Designing an antibody Fv against a RelE/StbE family toxin

The target is a bacterial type II toxin-antitoxin system mRNA interferase toxin of the RelE/StbE family.

Target sequence: MIIHVHRRFKKRYVKLSPFLREKIDRVIMLFEQTPFAPSLCNHALVGALKDKRAISVTSDIRIIYEMEGEHAVVLFLDVGRHGQVYK

Starting Fv, with VH and VL each numbered sequentially: VH: EVQLLESGGGLEQPGGSLRLSCVVSGFTLSDAWMNWVRQAPGKGLEWVAIIDNEGGKTYHADSVKGRFTISRDDSKNTLFLQMNNLRAEDTAVYYCTTQEFEGDFLISAFWGQGTLVTVSS VL: DIVMTQSPLSLPVSPGEPASISCRSTQSVLSFFTNFLDWYLQKPGQSPQLLIYLAENRASGVPDRFSGSGSGTYFTLKISRVEAEDFGVYYCVQNGSSQFTFGQGTKLEIK

The two are predicted to dock like this:
């Protein structure tokens, strides 16, 4: 799996508390090994985010991403609270 | 304008207690993770404790763990450090500090002026 | 725990000369794609002030003569031409985890 990171993801990630960043790092490690692990709640998005996917970090914090070739290439697009990332 | 103002320092005996306060103005405390950092006379900076902006998670340096407790009261925009079982090595100036992003591209760090804690017989 | 080690601990320089300070960590401060390493200056009688954040970015109001570089476990702060207001103690700090760690400081002093 090759991972790229969008500028918006970078900006939001560095603003998060050290506690949340630590959780995000563990979620990304799990995602690299097992992108459909049940705890990730990985699902396709609809509407304005059609063709994007989300994984869960906490009950409210999500990572939004897109992929090519069945997760051969992944672009992390955004991270944050549910209401921030689904706009 | 962001301002951090520490208070509650003073002279105490070993085994005693003090409670430090840090009153914050110019931003909302609940939006920031906050730290206490101390500096013994003539020595370097030492991190003491951190509190998260949400959920109230805290971590303390091993040197103070079990004796000091960081806390916050968001309704009063005030950060606290409860210091119990004080020791001579706790003698230092105590700073509250945080970082804040100014827009998307710049970080500013804010430090108070410090409050002196002296622990001696 | 991550230990931050600065070198040198004392750096005498004349105004107008360049200066270079290094900081090493026992563990990588690179978290995903970002080095969580800051540099502070503490002038005599003052609170610390931020110079460089995330290894390489100048804080607001910091002059161009200050630059930061490095990744992972080794970092450098450079001053291209030392000015009178630059004397004091410089600290690196890692802040990539919930436990922050300062280096022991480097005193920049007049030769």

Every structure and binding effect described here is a computational prediction, not a measurement.

1. VH K57->D / VL G96->L is predicted to be helpful, and the pair enters the working design. VH K57 sits against target F19, with its positive charge close to target K23. Aspartate keeps the packing and turns that likely repulsion into a salt bridge. VL 96 only grazes target R21 either way, so the charge swap is the likelier explanation, though it is not tested alone.

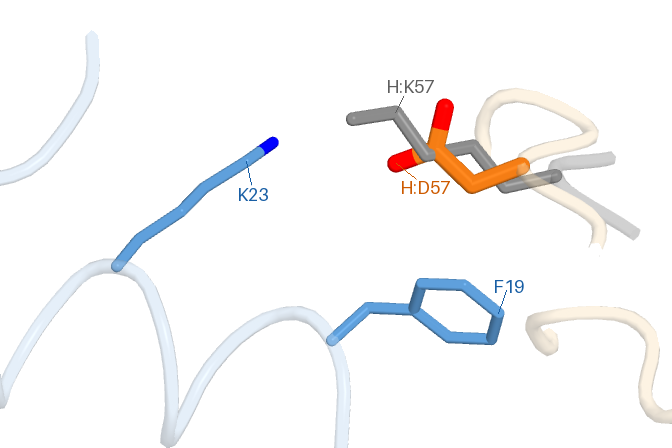
VH K57->D beside target F19 and K23, with the old side chain gray, the new one orange and target residues blue. The close-ups each come from a single predicted structure, whose polar contacts are dashed; only those that persist from model to model count as bonds in the text.

2. With VH I51->F / VH F101->I, predicted binding is weaker. In CDR-H3, I101 keeps the contacts with target V14 and K15 and adds K11, while F51 has no steady contact. However, VH G103 loses its backbone hydrogen bond to target K15, and VH W33 lets go of K15 and L16, which may explain the cost.

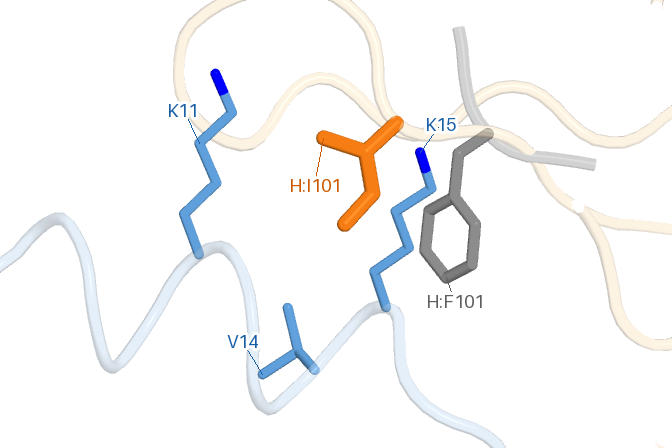
VH F101->I with target K11, V14 and K15.

3. VH D57->N / VH D104->M / VH F105->W / VL F33->Y is predicted to be very harmful. No reliable bound structure emerges, so the new contacts are unknown. The mutations remove the acids paired with target K23, K11 and K15 and enlarge two aromatic side chains, and any of these could contribute.

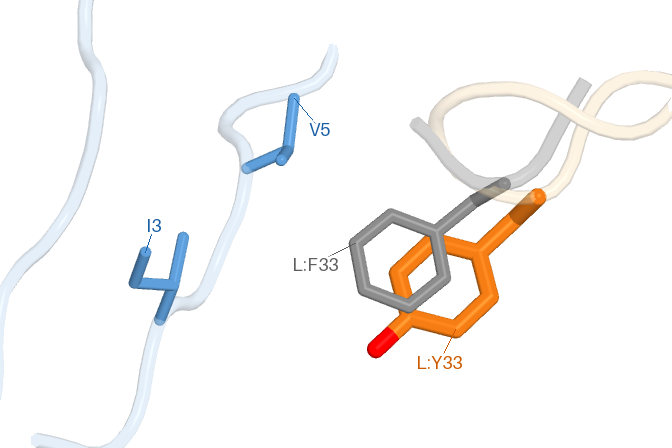
VL F33->Y near target I3 and V5.

4. VL T34->I / VL E56->S leaves predicted binding about the same, and the working design stands. Isoleucine in CDR-L1 keeps the threonine's contact with target V14 and also reaches K10, to no evident benefit. VL 56 has no steady hold on the target in either form.

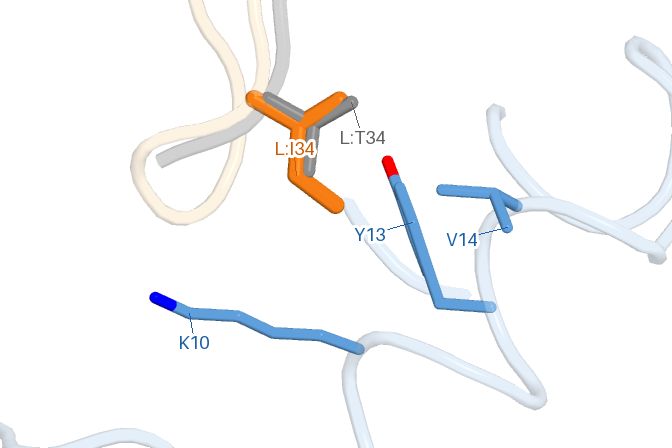
VL T34->I with target K10, Y13 and V14.

5. Predicted binding is much weaker after VH D57->Y / VH F101->K, and the complex cannot be modelled with confidence. Tyrosine gives up the charge that paired with target K23. Lysine replaces a ring lying on target V14 and K15, plausibly bringing positive charge to an already basic helix.

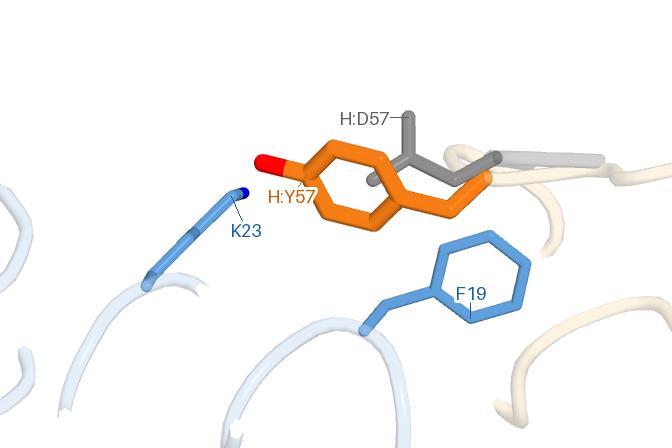
VH D57->Y, laid onto the earlier design's pose, with target F19 and K23.

6. VH W33->Y / VL S98->V is predicted to be helpful, and both are carried forward. In CDR-H1, the smaller ring keeps target S17 and P18 while releasing K15 and L16. In CDR-L3, valine gives up the serine's side-chain hydrogen bond to target E22, keeps the backbone one, and packs against P18, F19 and E22. A nonpolar side chain probably suits the proline and phenylalanine there, although either mutation could be responsible.

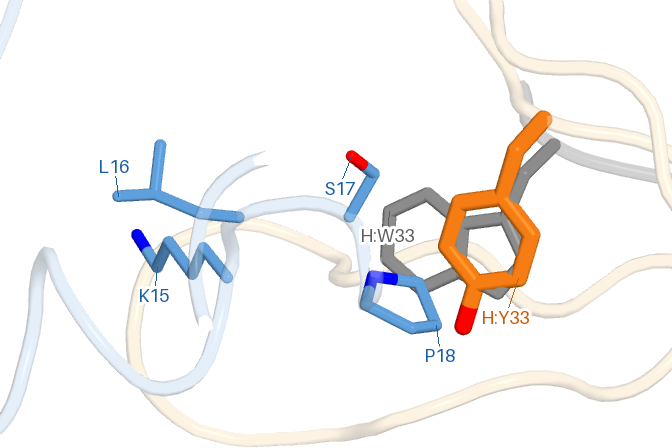
VH W33->Y with target K15, L16, S17 and P18.

7. VL F32->W / VL T34->I is predicted to be harmless, but offers no gain and is not kept. VL F32 rests on a hydrophobic patch of target V5, F9, Y13 and I28. Tryptophan trades F9 for I3 and hydrogen-bonds to target D25, while VL I34 again reaches target K10.

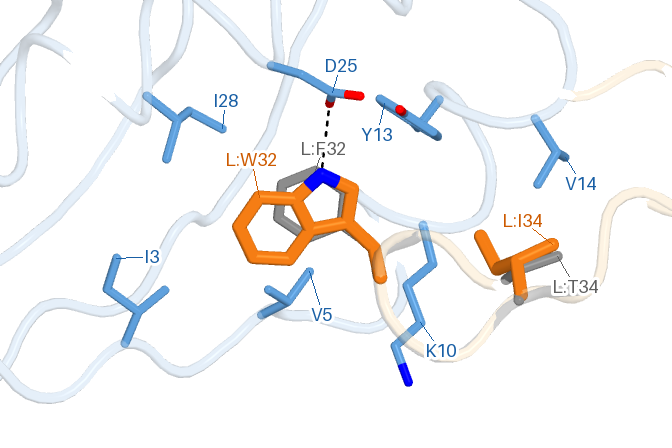
VL F32->W / VL T34->I with target I3, V5, K10, Y13, V14, D25 and I28.

8. VH D104->G / VL L96->P makes predicted binding far weaker. VH D104 forms salt bridges with target K11 and K15, whereas glycine merely brushes K15, and neighboring VH G103 loses its backbone hydrogen bond. Losing the acid is a plausible cause, though proline could also strain CDR-L3 while scarcely touching the target.

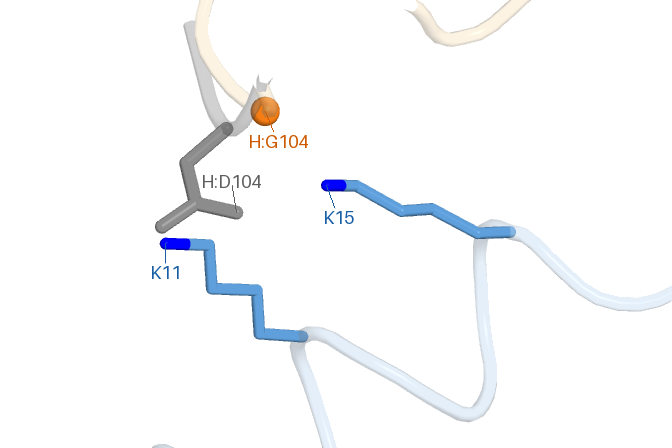
VH D104->G with target K11 and K15.

9. VH D57->K / VL L96->G changes predicted binding little, so the working design keeps VH D57 and VL L96. This reverses step 1 and puts a positive charge back beside target K23. Contacts shift elsewhere, with VL S31 regaining a hydrogen bond to target D25, but they do not clearly explain the tolerance. The earlier benefit seems to depend on the surrounding sequence.

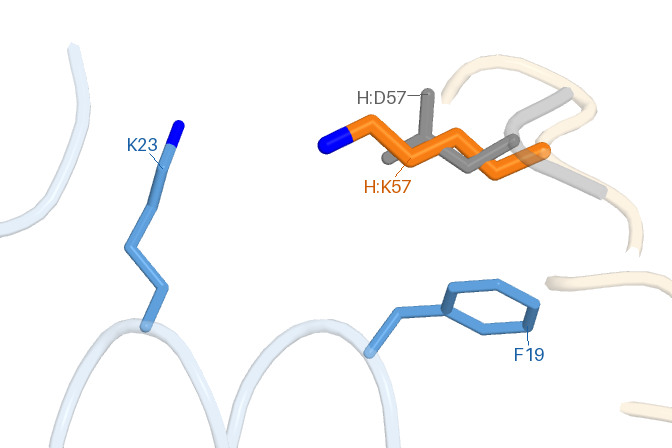
VH D57->K with target F19 and K23.

10. For VH Y59->F / VL L54->S, the prediction is much weaker binding. VH 59 still lies against target F19 without its hydroxyl, and VL 54 only skims target V14 before and after. VL F32 loses target F9, but the contacts do not account for so large a drop.

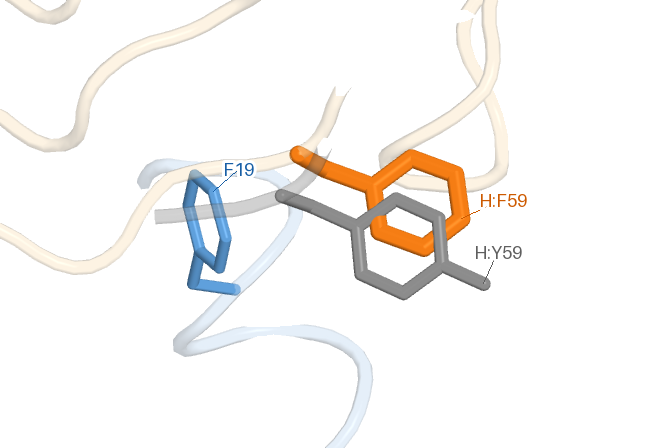
VH Y59->F with target F19.

11. VH E54->Q / VL S31->V is predicted to be very harmful, leaving no trustworthy model of the complex. Glutamine lacks the charge that paired with target R81, and valine lacks the hydroxyl that suits a hydrogen bond to target Y13. Their effects cannot be separated.

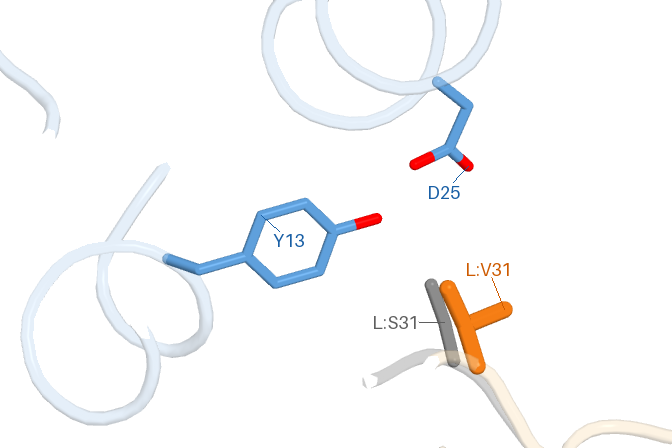
VL S31->V near target Y13 and D25.

12. Predicted binding weakens with VH Y33->F / VH G103->A. Phenylalanine covers target S17 and P18 just as tyrosine does. Alanine, however, loses the backbone hydrogen bond to target K15, and VH D104 loses its salt bridges to K11 and K15. Glycine may permit a CDR-H3 shape that alanine disfavors.

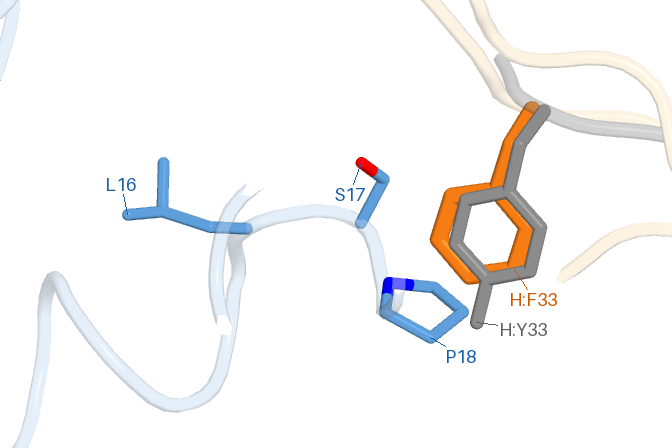
VH Y33->F with target L16, S17 and P18.

13. VH I50->V / VH G103->A is predicted to be strongly harmful. The shorter valine keeps target F19 but no longer reaches P18. VH A103 has no steady contact, and VH D104 again parts from target K15. The repeat strengthens the case for glycine, though alanine is never tried alone.

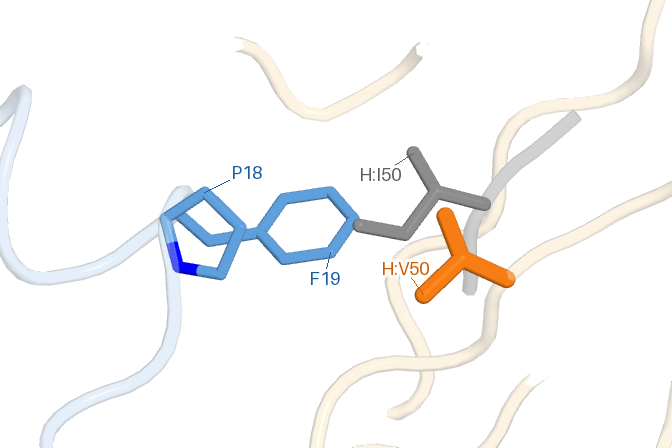
VH I50->V with target P18 and F19.

14. VH F101->W / VL F36->Y / VL S97->T / VL F100->V gives far weaker predicted binding. VH W101 loses target V14, VL Y36 loses target Y13, and VL V100 no longer reaches target P18 as the phenylalanine did. VL 97 stays marginal. Thinner hydrophobic packing is a reasonable explanation, with no single culprit identified.

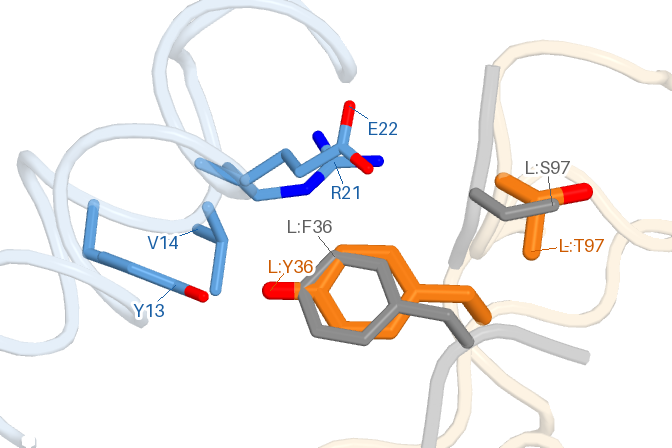
VL F36->Y / VL S97->T with target Y13, V14, R21 and E22.

15. With VH E54->Y / VH G55->E / VH F101->Y / VL F33->D, predicted binding is stronger, and all four join the working design. In CDR-H2, Y54 exchanges the salt bridge to target R81 for broad packing on L20, T58, D60, I61 and R81, plus a hydrogen bond to T58. VH E55 pairs with target K23, where glycine made no steady contact. VL D33 forms a salt bridge with target K10, which the phenylalanine only grazed. VH Y101 keeps target K15 but loses V14. The wider footprint and complementary charges probably help, in unknown shares.

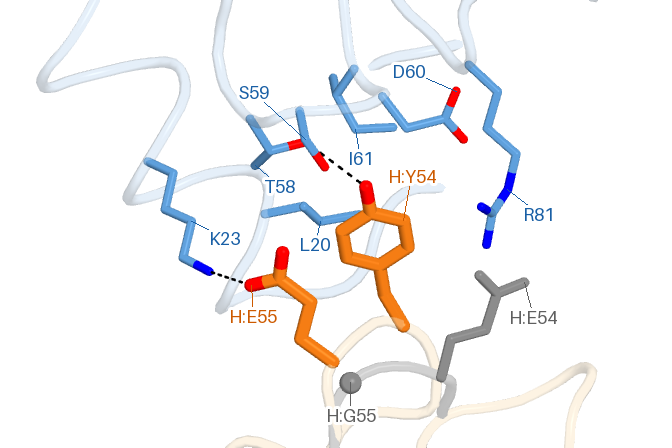
VH E54->Y / VH G55->E with target L20, K23, T58, S59, D60, I61 and R81.

16. VH Y33->L / VH D57->M / VH Y59->M / VL F36->W is predicted to be very harmful. Each new side chain keeps its predecessor's packing partners, but target K23 loses its salt bridges to both VH 57 and VH E55. VH Y54 also slips off target T58 and D60, suggesting that CDR-H2 sits less well.

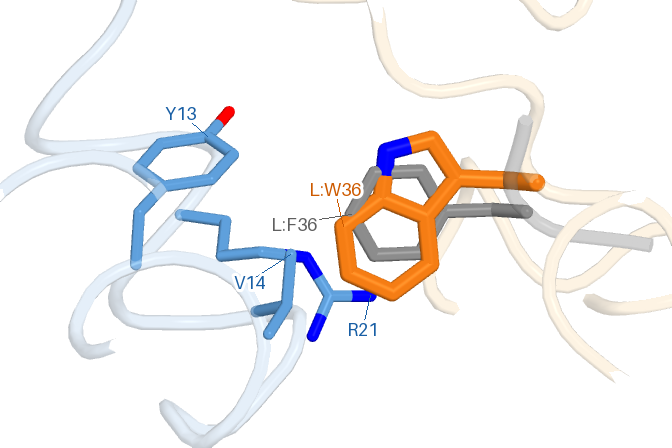
VL F36->W with target Y13, V14 and R21.

17. Predicted binding is far weaker for VH Y33->N / VH I50->L / VH D52->W / VH D104->G, with no dependable bound structure. Three mutations alter the cradle around target S17, P18 and F19, where a bulky tryptophan replaces the aspartate hydrogen-bonded to S17. The fourth removes the acid paired with target K11.

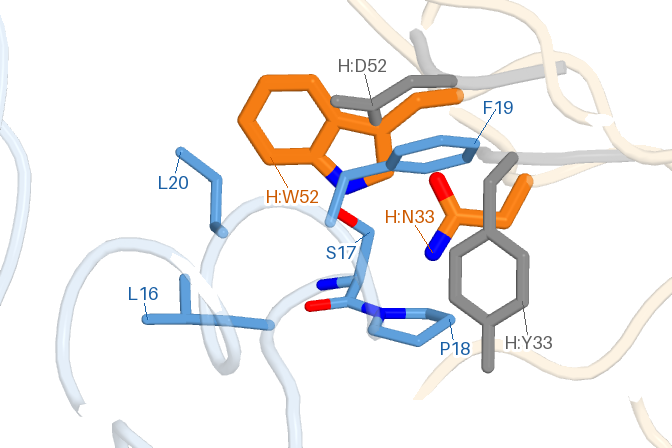
VH D52->W / VH Y33->N, laid onto the earlier design's pose, with target L16, S17, P18, F19 and L20.

18. VL S31->T / VL F32->W is predicted to be harmless, with no gain, and the working design is unchanged. Threonine packs against target Y13 instead of hydrogen-bonding to it. Tryptophan keeps the hydrophobic patch, loses target K10 and again bonds to D25, apparently an even trade.

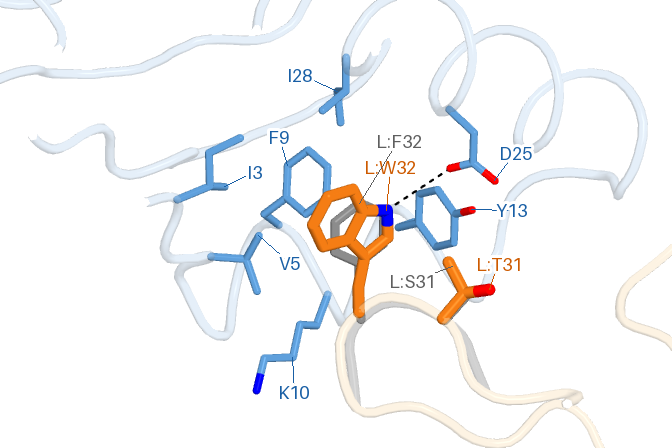
VL S31->T / VL F32->W with target I3, V5, F9, K10, Y13, D25 and I28.

The best design carries the mutations of steps 1, 6 and 15. Its interface is modelled with confidence, and its predicted binding is far stronger than that of the starting Fv.

Final sequence: VH: EVQLLESGGGLEQPGGSLRLSCVVSGFTLSDAYMNWVRQAPGKGLEWVAIIDNYEGDTYHADSVKGRFTISRDDSKNTLFLQMNNLRAEDTAVYYCTTQEYEGDFLISAFWGQGTLVTVSS VL: DIVMTQSPLSLPVSPGEPASISCRSTQSVLSFDTNFLDWYLQKPGQSPQLLIYLAENRASGVPDRFSGSGSGTYFTLKISRVEAEDFGVYYCVQNLSVQFTFGQGTKLEIK

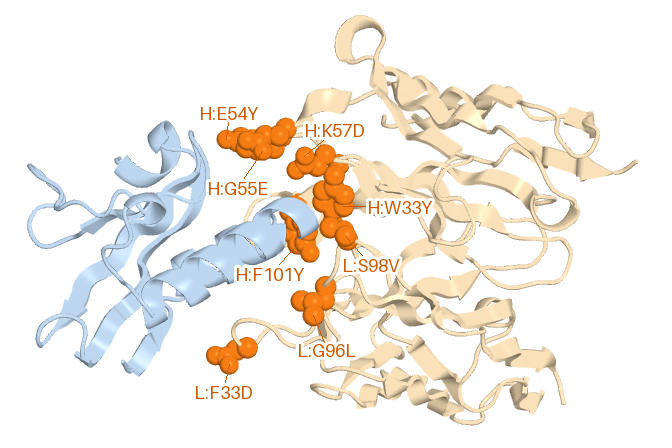
The final complex, with the target pale blue, the binder pale orange and side chains that differ from the start as orange spheres.

So what does this target want? The predictions favor a close, largely nonpolar cradle around target P18 and F19, built from VH Y33, I50 and Y59 and VL V98 and F100, with VH D52 hydrogen-bonding to target S17. They favor aromatic rings on the neighboring surfaces: phenylalanine or tryptophan at VL 32 for target V5, F9, Y13 and I28, VL F36 for target Y13, V14 and R21, and VH Y54 for the patch around target L20, I61 and R81.

They also favor acids facing the target's lysines: VL D33 at K10, VH D104 at K11, and VH E55 and D57 at K23, although the preference at VH 57 depends on context. Glycine at VH 103 appears to preserve the backbone hydrogen bond to target K15.

The changes to avoid, as far as grouped mutations can show, are removing the acid at VH 104, replacing VH G103, and trimming VH I50 or VL F100 away from target P18. Extra contacts from VL 32 or 34 bring no predicted gain, and even a conservative swap such as VH Y59->F cannot be assumed safe.